# Fitting a minibinder to a YqcC-like domain

The surface this binder covers is a patchwork of loops and helices on a YqcC-like domain-containing protein from Pasteurellaceae. One loop presents a proline and a phenylalanine, a second loop offers backbone for hydrogen bonding, and the helices supply aromatic rings and a pair of glutamates.

Target sequence: MKTKVRQHLTDLEIALRTHKQWDAVAPSLEDLANDQPFCIGTLSPTQWLQWVFIPRMHALLDAGADLPRNFSITPYLEEALKDESYLKAIHQPVLLIELLLKD

Starting minibinder, 76 residues: SPYYNYTDDDLREVAERVQGVINFFGRSFTREQLKLIARIFAFILARRLGHPGVRIVPEEDVERVLEFLEELLAAQ

A model of the two together, with the target as the first chain:
Amino acid sequence: MKTKVRQHLTDLEIALRTHKQWDAVAPSLEDLANDQPFCIGTLSPTQWLQWVFIPRMHALLDAGADLPRNFSITPYLEEALKDESYLKAIHQPVLLIELLLKD
Amino acid sequence: SPYYNYTDDDLREVAERVQGVINFFGRSFTREQLKLIARIFAFILARRLGHPGVRIVPEEDVERVLEFLEELLAAQ
Repeated sequence: MKTKVRQHLTDLEIALRTHKQWDAVAPSLEDLANDQPFCIGTLSPTQWLQWVFIPRMHALLDAGADLPRNFSITPYLEEALKDESYLKAIHQPVLLIELLLKD
Repeated sequence: SPYYNYTDDDLREVAERVQGVINFFGRSFTREQLKLIARIFAFILARRLGHPGVRIVPEEDVERVLEFLEELLAAQ
């Protein structure tokens, strides 16, 4: 399970990079400190994936901590990226993580 | 129409999706943050049901989602 989650996180990074949604410069500390869900208002959905979701999941895996289970973030991505041609590429690896971590 | 007539089953589905966000973050949200999440998922559901023009979720429907959410959280 952990190996598959790591692979899907890697596939997500590849999808973001392939579609030019992987930024070299981090958002400001103020923008990252936003406590709204998904950092709505300061981060785009792809920035949230790159700077919050992916690092947090890797950190949990690296620490041997419990991963969140029975969660759903793909509906947010579907709405927030509805007009983007790359939505399917981003959606698939995240959905696969959700399915792996569903009871 | 900027409105959609959500059924209780629709609002329960929205509440399940809000629960999924809470489970991911593993923390409490303010009531206003939960309403924000609920409205987002209500819009998503309406679009999936063929109503992409929906832009208004009545407050009573949002409150109903939070009632269903409370039931779900109490059961888990």

In the starting design, binder helix 1 lies against target F38, W48, F53 and the loop from P68 to I73. The binder loop that follows meets target D35 and P37. Binder helix 2 runs from there across target P75 to the charged residues E78, E79 and K82.

All structures and binding changes here are computed predictions, not measurements. Each mutant is made from the best design so far and compared with it, and its mutations carry forward only if it ranks higher.

## 1. Q33→L

I need a binder at least as good as the starting design. Does Q33→L clear that bar?

Prediction: No, it falls short. Binder Q33, in helix 2, hydrogen-bonds to target Q36 and the backbone of D35, and rests against P37. A leucine side chain cannot make those bonds, which may explain the loss. The mutant cannot be placed reliably on the target, so its contacts are unknown.

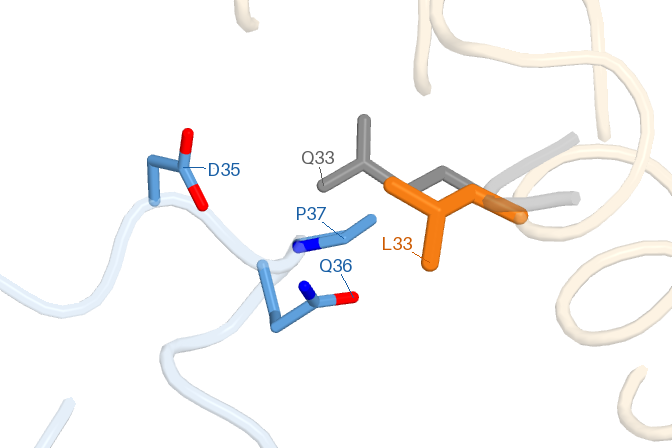
Q33→L beside target D35, Q36 and P37, with the old side chain gray, the new one orange and target residues blue. These views use one predicted model apiece and draw its polar contacts as dashes; the text counts only contacts that most of the models share.

## 2. V21→M/F41→Q

True or false: with V21→M/F41→Q, the binder no longer binds as well as the best design so far.

Prediction: True, it binds less well. Binder V21 in helix 1 touches target F38, and binder F41 in helix 2 covers target P75. A longer side chain at 21 or a polar one at 41 could disturb this nonpolar packing, but the mutant's pose is uncertain and neither mutation is tested alone.

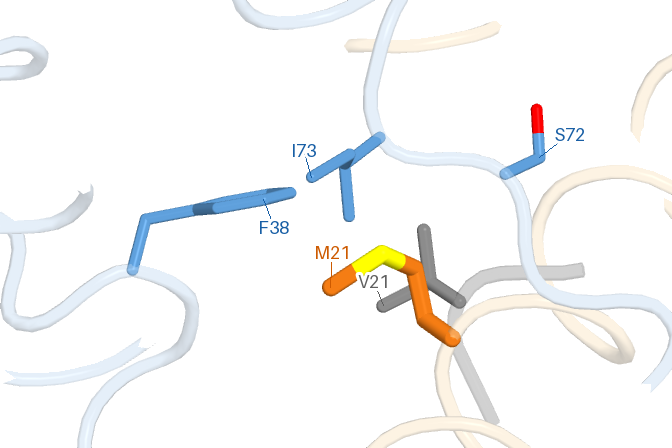
V21→M with target F38, S72 and I73.

## 3. F41→Y

With F41→Y, does the binder become less sticky toward the target?

Prediction: No, it becomes far stickier. The ring still covers target P75, and the tyrosine also meets target Y76 and hydrogen-bonds to the backbone of S72. The added hydroxyl probably anchors a ring that already fits. Elsewhere, binder I44 gains contact with target E78, while binder Q33 loses its bond to target D35. F41→Y carries forward.

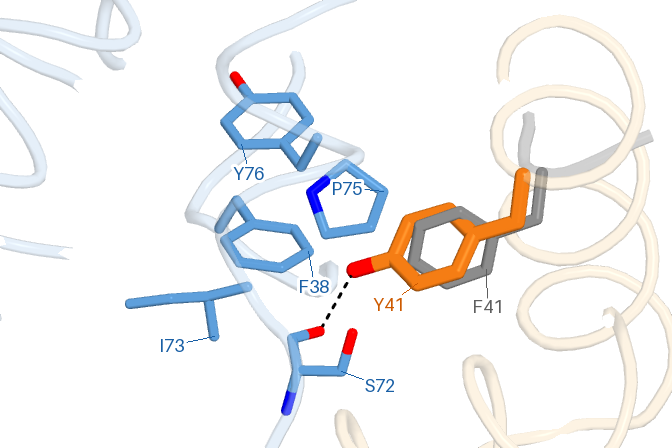
F41→Y among target F38, S72, I73, P75 and Y76.

## 4. N23→W/R27→H

Should I prioritize N23→W/R27→H when choosing which binders to make?

Prediction: No, deprioritize it; binding falls sharply. Binder N23 in helix 1 hydrogen-bonds to the target backbone at N70, and binder R27 in the loop does so at D35. Tryptophan still touches target N70 but loses that bond and the contact with F71. Histidine finds no lasting partner. Either mutation could be responsible.

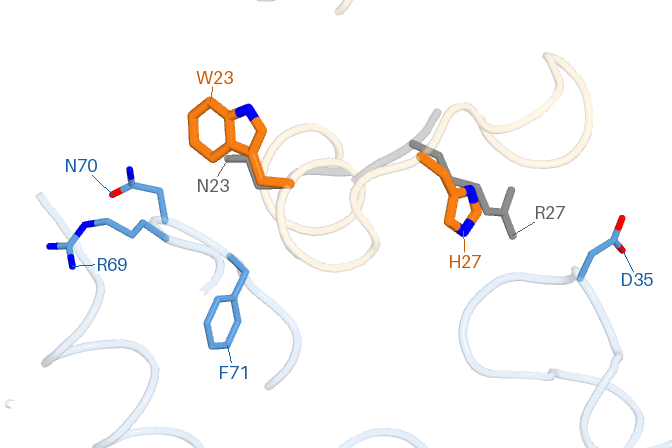
N23→W/R27→H with target D35, R69, N70 and F71.

## 5. R27→N

Which direction does binding move with R27→N?

Prediction: Steeply downward. Like histidine, asparagine loses the bond to the backbone of target D35 and makes no stable contact instead. Both are probably too short to reach where arginine does. Binder Q33 regains its own bond to D35, evidently without compensating. A change at 27 alone could therefore account for the previous mutant's fall.

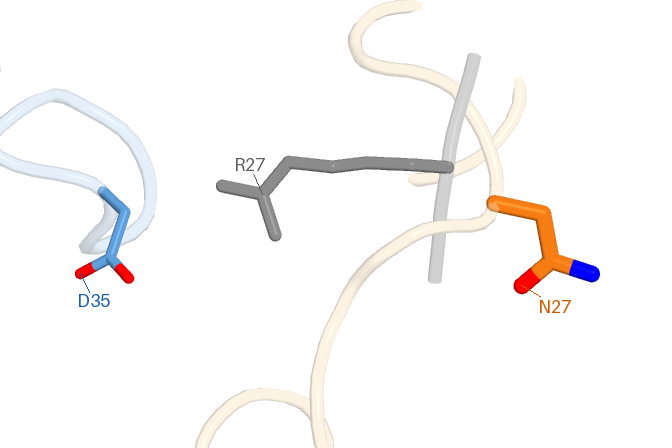
R27→N beside target D35.

## 6. F25→D/R47→E

I need to at least match the best design so far. Does F25→D/R47→E manage that?

Prediction: No, it falls far short. Binder F25 in helix 1 nestles against target P37, F38 and W48, whereas aspartate makes only a backbone hydrogen bond to target R56. In helix 2, glutamate loses R47's salt bridge to target E79 and its bond to the backbone of E78. Negative charge plausibly suits neither the nonpolar patch nor the acidic one, though the two effects cannot be separated.

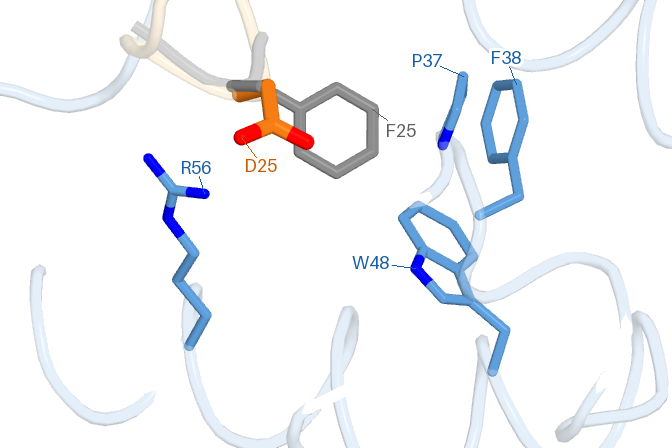
F25→D with target P37, F38, W48 and R56.

## 7. F29→R/R48→V

True or false: with F29→R/R48→V, the binder no longer holds the target as well.

Prediction: True, it binds much less well. Binder F29, in the loop, leans on target P37, and binder R48 in helix 2 forms a salt bridge with target E78. The mutations put charge at a nonpolar contact and remove it from an ion pair. Either could hurt, but no dependable pose emerges to show how.

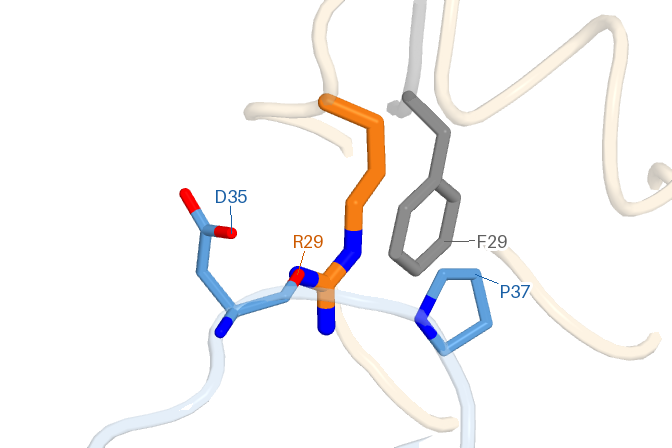
F29→R near target D35 and P37.

## 8. R17→G/F25→Y

Does R17→G/F25→Y make the binder less sticky toward the target?

Prediction: No, it becomes stickier. Binder Y25 stays against target W48 and trades packing on P37 and F38 for hydrogen bonds to W48 and the backbone of F38. Its own backbone bonds to target R56. Binder position 17, also in helix 1, only grazes target S72 before and after. The contacts point to the new hydroxyl, but no mutant isolates it. Both mutations carry forward.

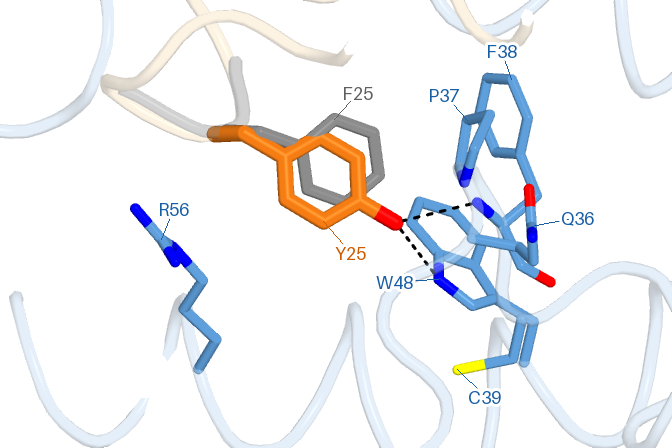
F25→Y among target Q36, P37, F38, C39, W48 and R56.

## 9. N23→I

Does N23→I deserve priority among the binders to make?

Prediction: Not particularly; binding is about unchanged. Isoleucine gives up the hydrogen bond to the backbone of target N70 but lies against N70 and F71. That bond seems dispensable, or else the packing makes up for it. The binder keeps N23.

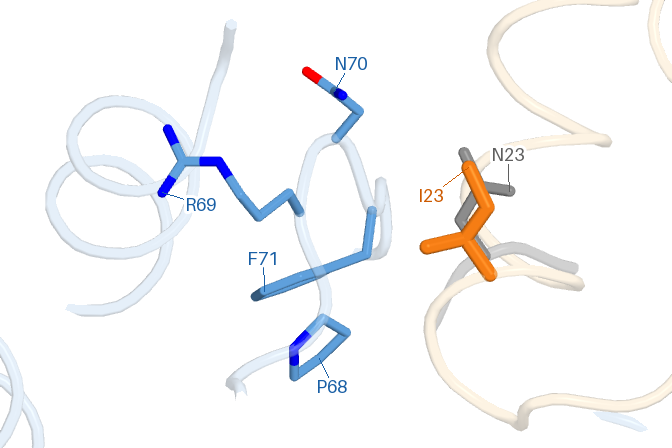
N23→I beside target P68, R69, N70 and F71.

## 10. L36→Q

Which way does binding move with L36→Q?

Prediction: Nowhere; it stays roughly flat. Binder L36 in helix 2 only brushes target I40, and the glutamine only brushes target Q36 and I40. With so little contact, polarity here probably matters little. The binder keeps L36.

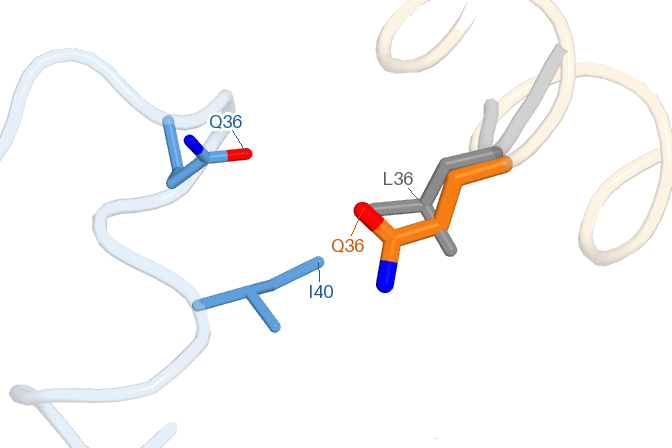
Binder L36→Q near target Q36 and I40.

## 11. R55→E

I need a binder no worse than the best design so far. Does R55→E qualify?

Prediction: Yes, it roughly matches it. Binder position 55 lies in a loop, where neither arginine nor glutamate holds a steady contact with the target. That may be why reversing the charge has so little effect. The mutation is not kept.

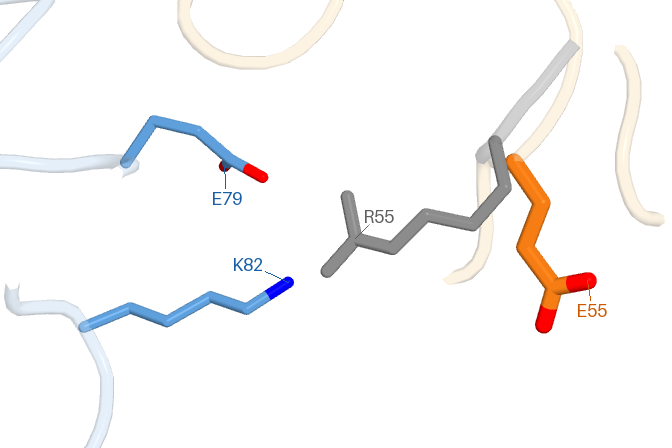
R55→E with target E79 and K82.

## 12. R55→P

True or false: R55→P binds less well than the best design so far.

Prediction: True, binding weakens. Proline has no lasting target contact either, so direct contacts do not explain the result. Elsewhere, binder F24 loses its backbone bond to target R56, and binder Y41 and I44 lose packing on target S72 and P75, respectively. Since glutamate is tolerated, proline's constrained backbone may reshape the loop and shift the helices.

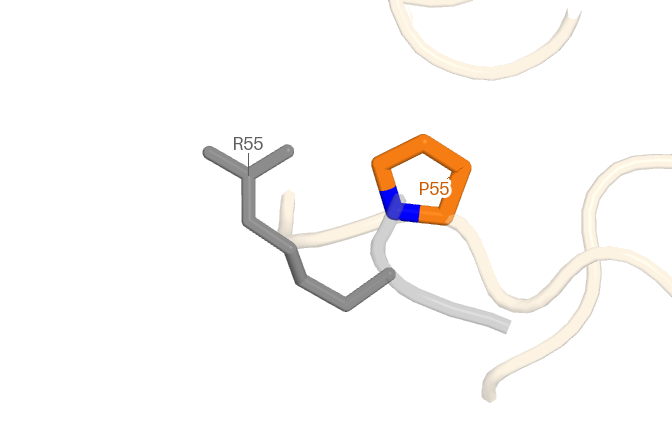
R55→P, with the old binder laid onto the new pose and no target residue close enough to draw.

## 13. G20→Y

With G20→Y, does the binder lose stickiness toward the target?

Prediction: Yes, it becomes far less sticky. Binder G20 in helix 1 makes a backbone-to-backbone hydrogen bond with target S72. Tyrosine touches target F71 and S72, but that bond disappears, as does the packing of binder Y25 on target W48. Having no side chain probably lets glycine bring the two backbones together, where a bulky ring holds them apart.

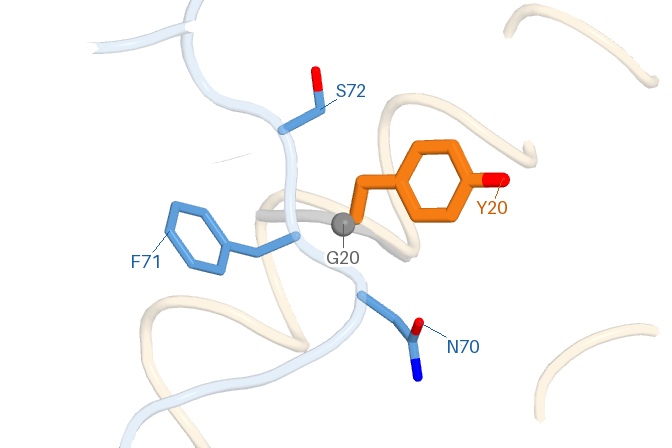
G20→Y against target N70, F71 and S72.

## 14. Y41→D

Should Y41→D be among the first binders I make?

Prediction: No, deprioritize it; binding drops a long way. Binder Y41 bonds to the backbone of target S72 and fits against S72, P75 and Y76. Aspartate scarcely reaches P75. Together with the earlier gain over phenylalanine, this suggests that a polar group helps here when a ring carries it far enough and fills the space along the way.

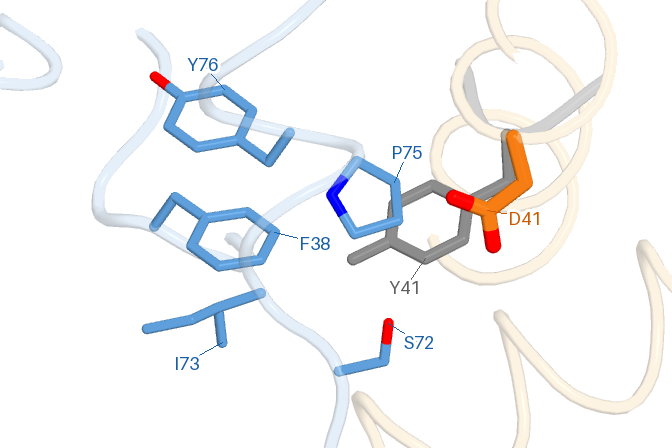
Y41→D among target F38, S72, I73, P75 and Y76.

## 15. F24→Y

In which direction does F24→Y move binding?

Prediction: Neither; it stays about level. Binder F24 in helix 1 sits among target W48, F53, R56, P68, F71 and I73. Tyrosine keeps these contacts and the backbone bond to R56. Its hydroxyl gains no hydrogen bond, unlike the one at binder position 41, so the ring appears to do the work. The binder keeps F24.

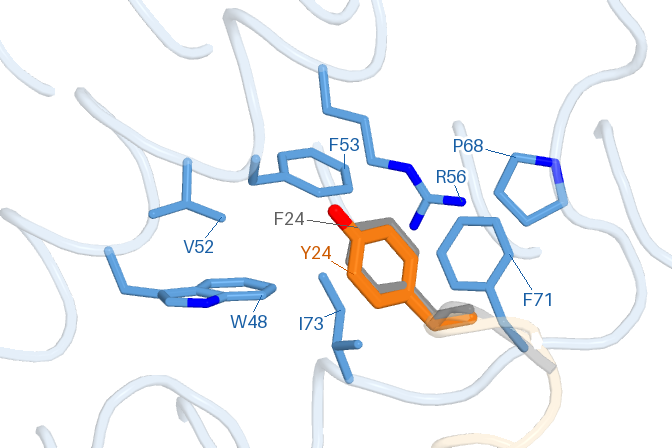
F24→Y among target W48, V52, F53, R56, P68, F71 and I73.

## 16. I40→T

My bar is the best design so far. Does I40→T reach it?

Prediction: Yes, it is about equal. Binder I40 in helix 2 touches target Y76 and E79, while the smaller, more polar threonine touches only E79. The lost contact seems to count for little, perhaps because binder Y41 still covers target Y76. The mutation is not kept.

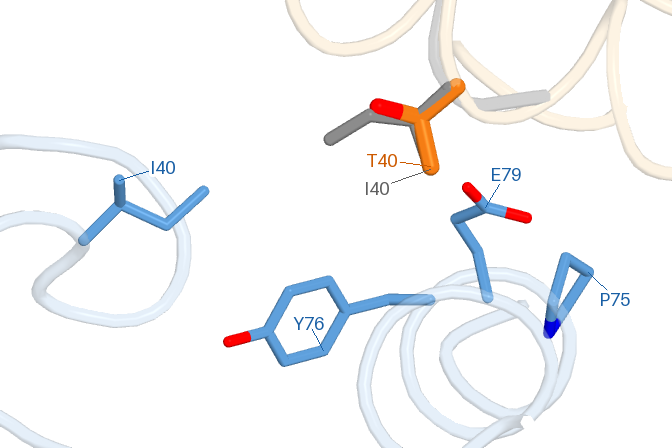
Binder I40→T with target I40, P75, Y76 and E79.

## 17. V21→F/F24→Y

True or false: with V21→F/F24→Y, the binder no longer binds as well.

Prediction: False; it binds about as well. Binder F21 reaches target P37 in addition to F38, and binder Y24 again keeps the contacts of phenylalanine. Meanwhile, binder Y25 and Y41 lose packing on target W48 and Y76, respectively, so gains and losses may cancel. Neither mutation is kept.

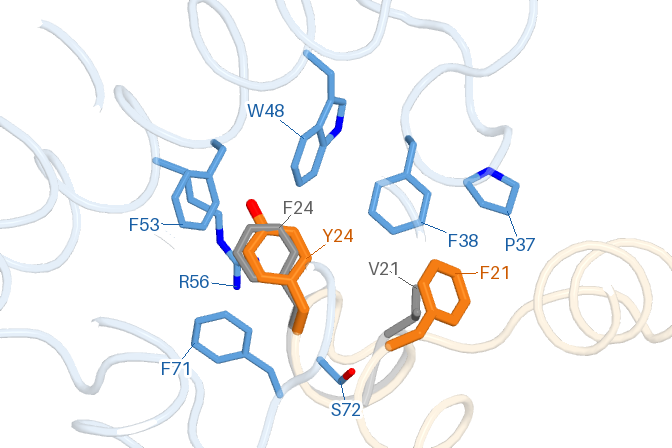
V21→F/F24→Y with target P37, F38, W48, F53, R56, F71 and S72.

## 18. N23→Q/R47→Y

Is the binder less sticky toward the target with N23→Q/R47→Y?

Prediction: No, about equally sticky. Binder Q23 touches target F71 without bonding to N70. Binder Y47 stays against target K82 but loses the salt bridge to E79 and the bond to the backbone of E78. Removing a positive charge beside that lysine may offset the losses, although the paired mutations leave this uncertain. Neither is kept.

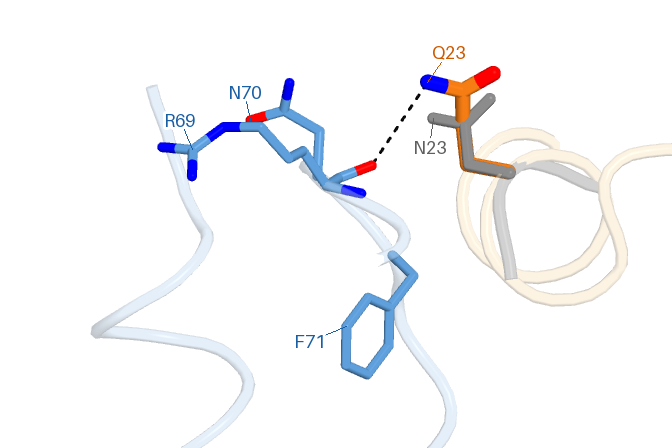
N23→Q beside target R69, N70 and F71.

## 19. I44→A

Should I prioritize I44→A when choosing which binders to make?

Prediction: Yes, prioritize it; binding rises. Binder I44 in helix 2 presses on target P75, E78 and E79, whereas alanine touches only P75. Binder R47 also loses its salt bridge to target E79. Lost contacts do not by themselves explain a gain, but a small side chain may let the helix settle without crowding the glutamates with a greasy group. I44→A carries forward.

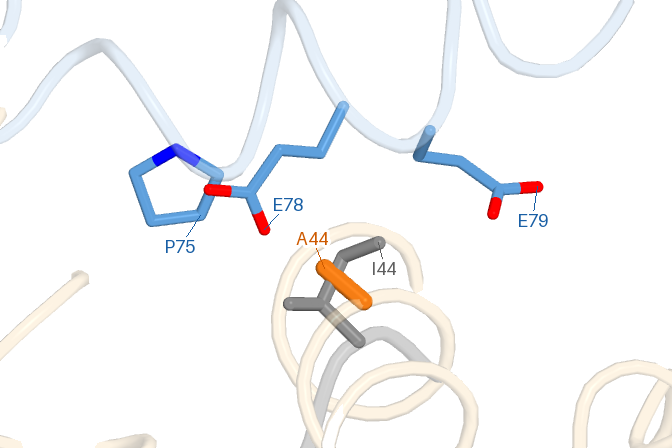
I44→A beside target P75, E78 and E79.

## The best design

The best design overall is R17→G/F25→Y/F41→Y/I44→A. It is predicted to bind far better than the start, and its interface is modelled with confidence.

Final sequence: SPYYNYTDDDLREVAEGVQGVINFYGRSFTREQLKLIARIYAFALARRLGHPGVRIVPEEDVERVLEFLEELLAAQ

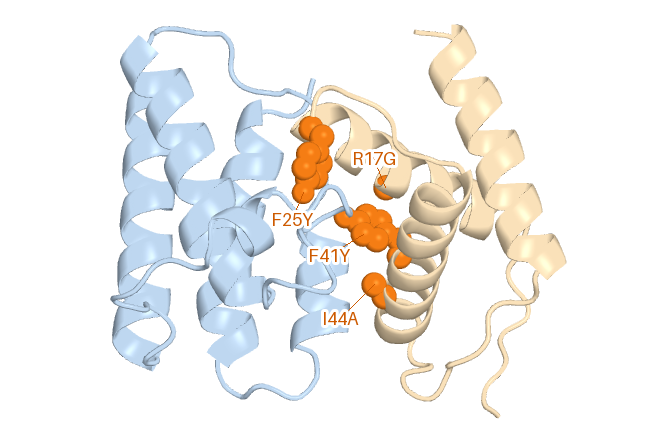
The whole final complex, with the target pale blue, the binder pale orange and the side chains that differ from the start as orange spheres.

## What this target wants from a binder

In binder helix 1, the predictions favor glycine at 20, close against the backbone of target S72, and an aromatic ring at 24, either phenylalanine or tyrosine, among target W48, F53 and F71. At 25 they favor a tyrosine bonded to target F38 and W48, though its gain is seen only together with R17→G.

In the binder loop and early helix 2, they favor arginine at 27 and glutamine at 33, both able to hydrogen-bond to the target backbone at D35. Further along, they favor tyrosine at 41, which combines packing on target P75 and Y76 with a bond to S72, and a small alanine at 44 against target P75.

Binder positions 21, 23, 36, 40, 47 and 55 each accept at least one substitution with little predicted change. The predictions argue against bulk at 20, shorter side chains at 27, leucine at 33, aspartate at 41 and proline at 55. They also disfavor V21→M/F41→Q, F25→D/R47→E and F29→R/R48→V. These are judged only as pairs, but each replaces an interface ring with a polar or charged side chain.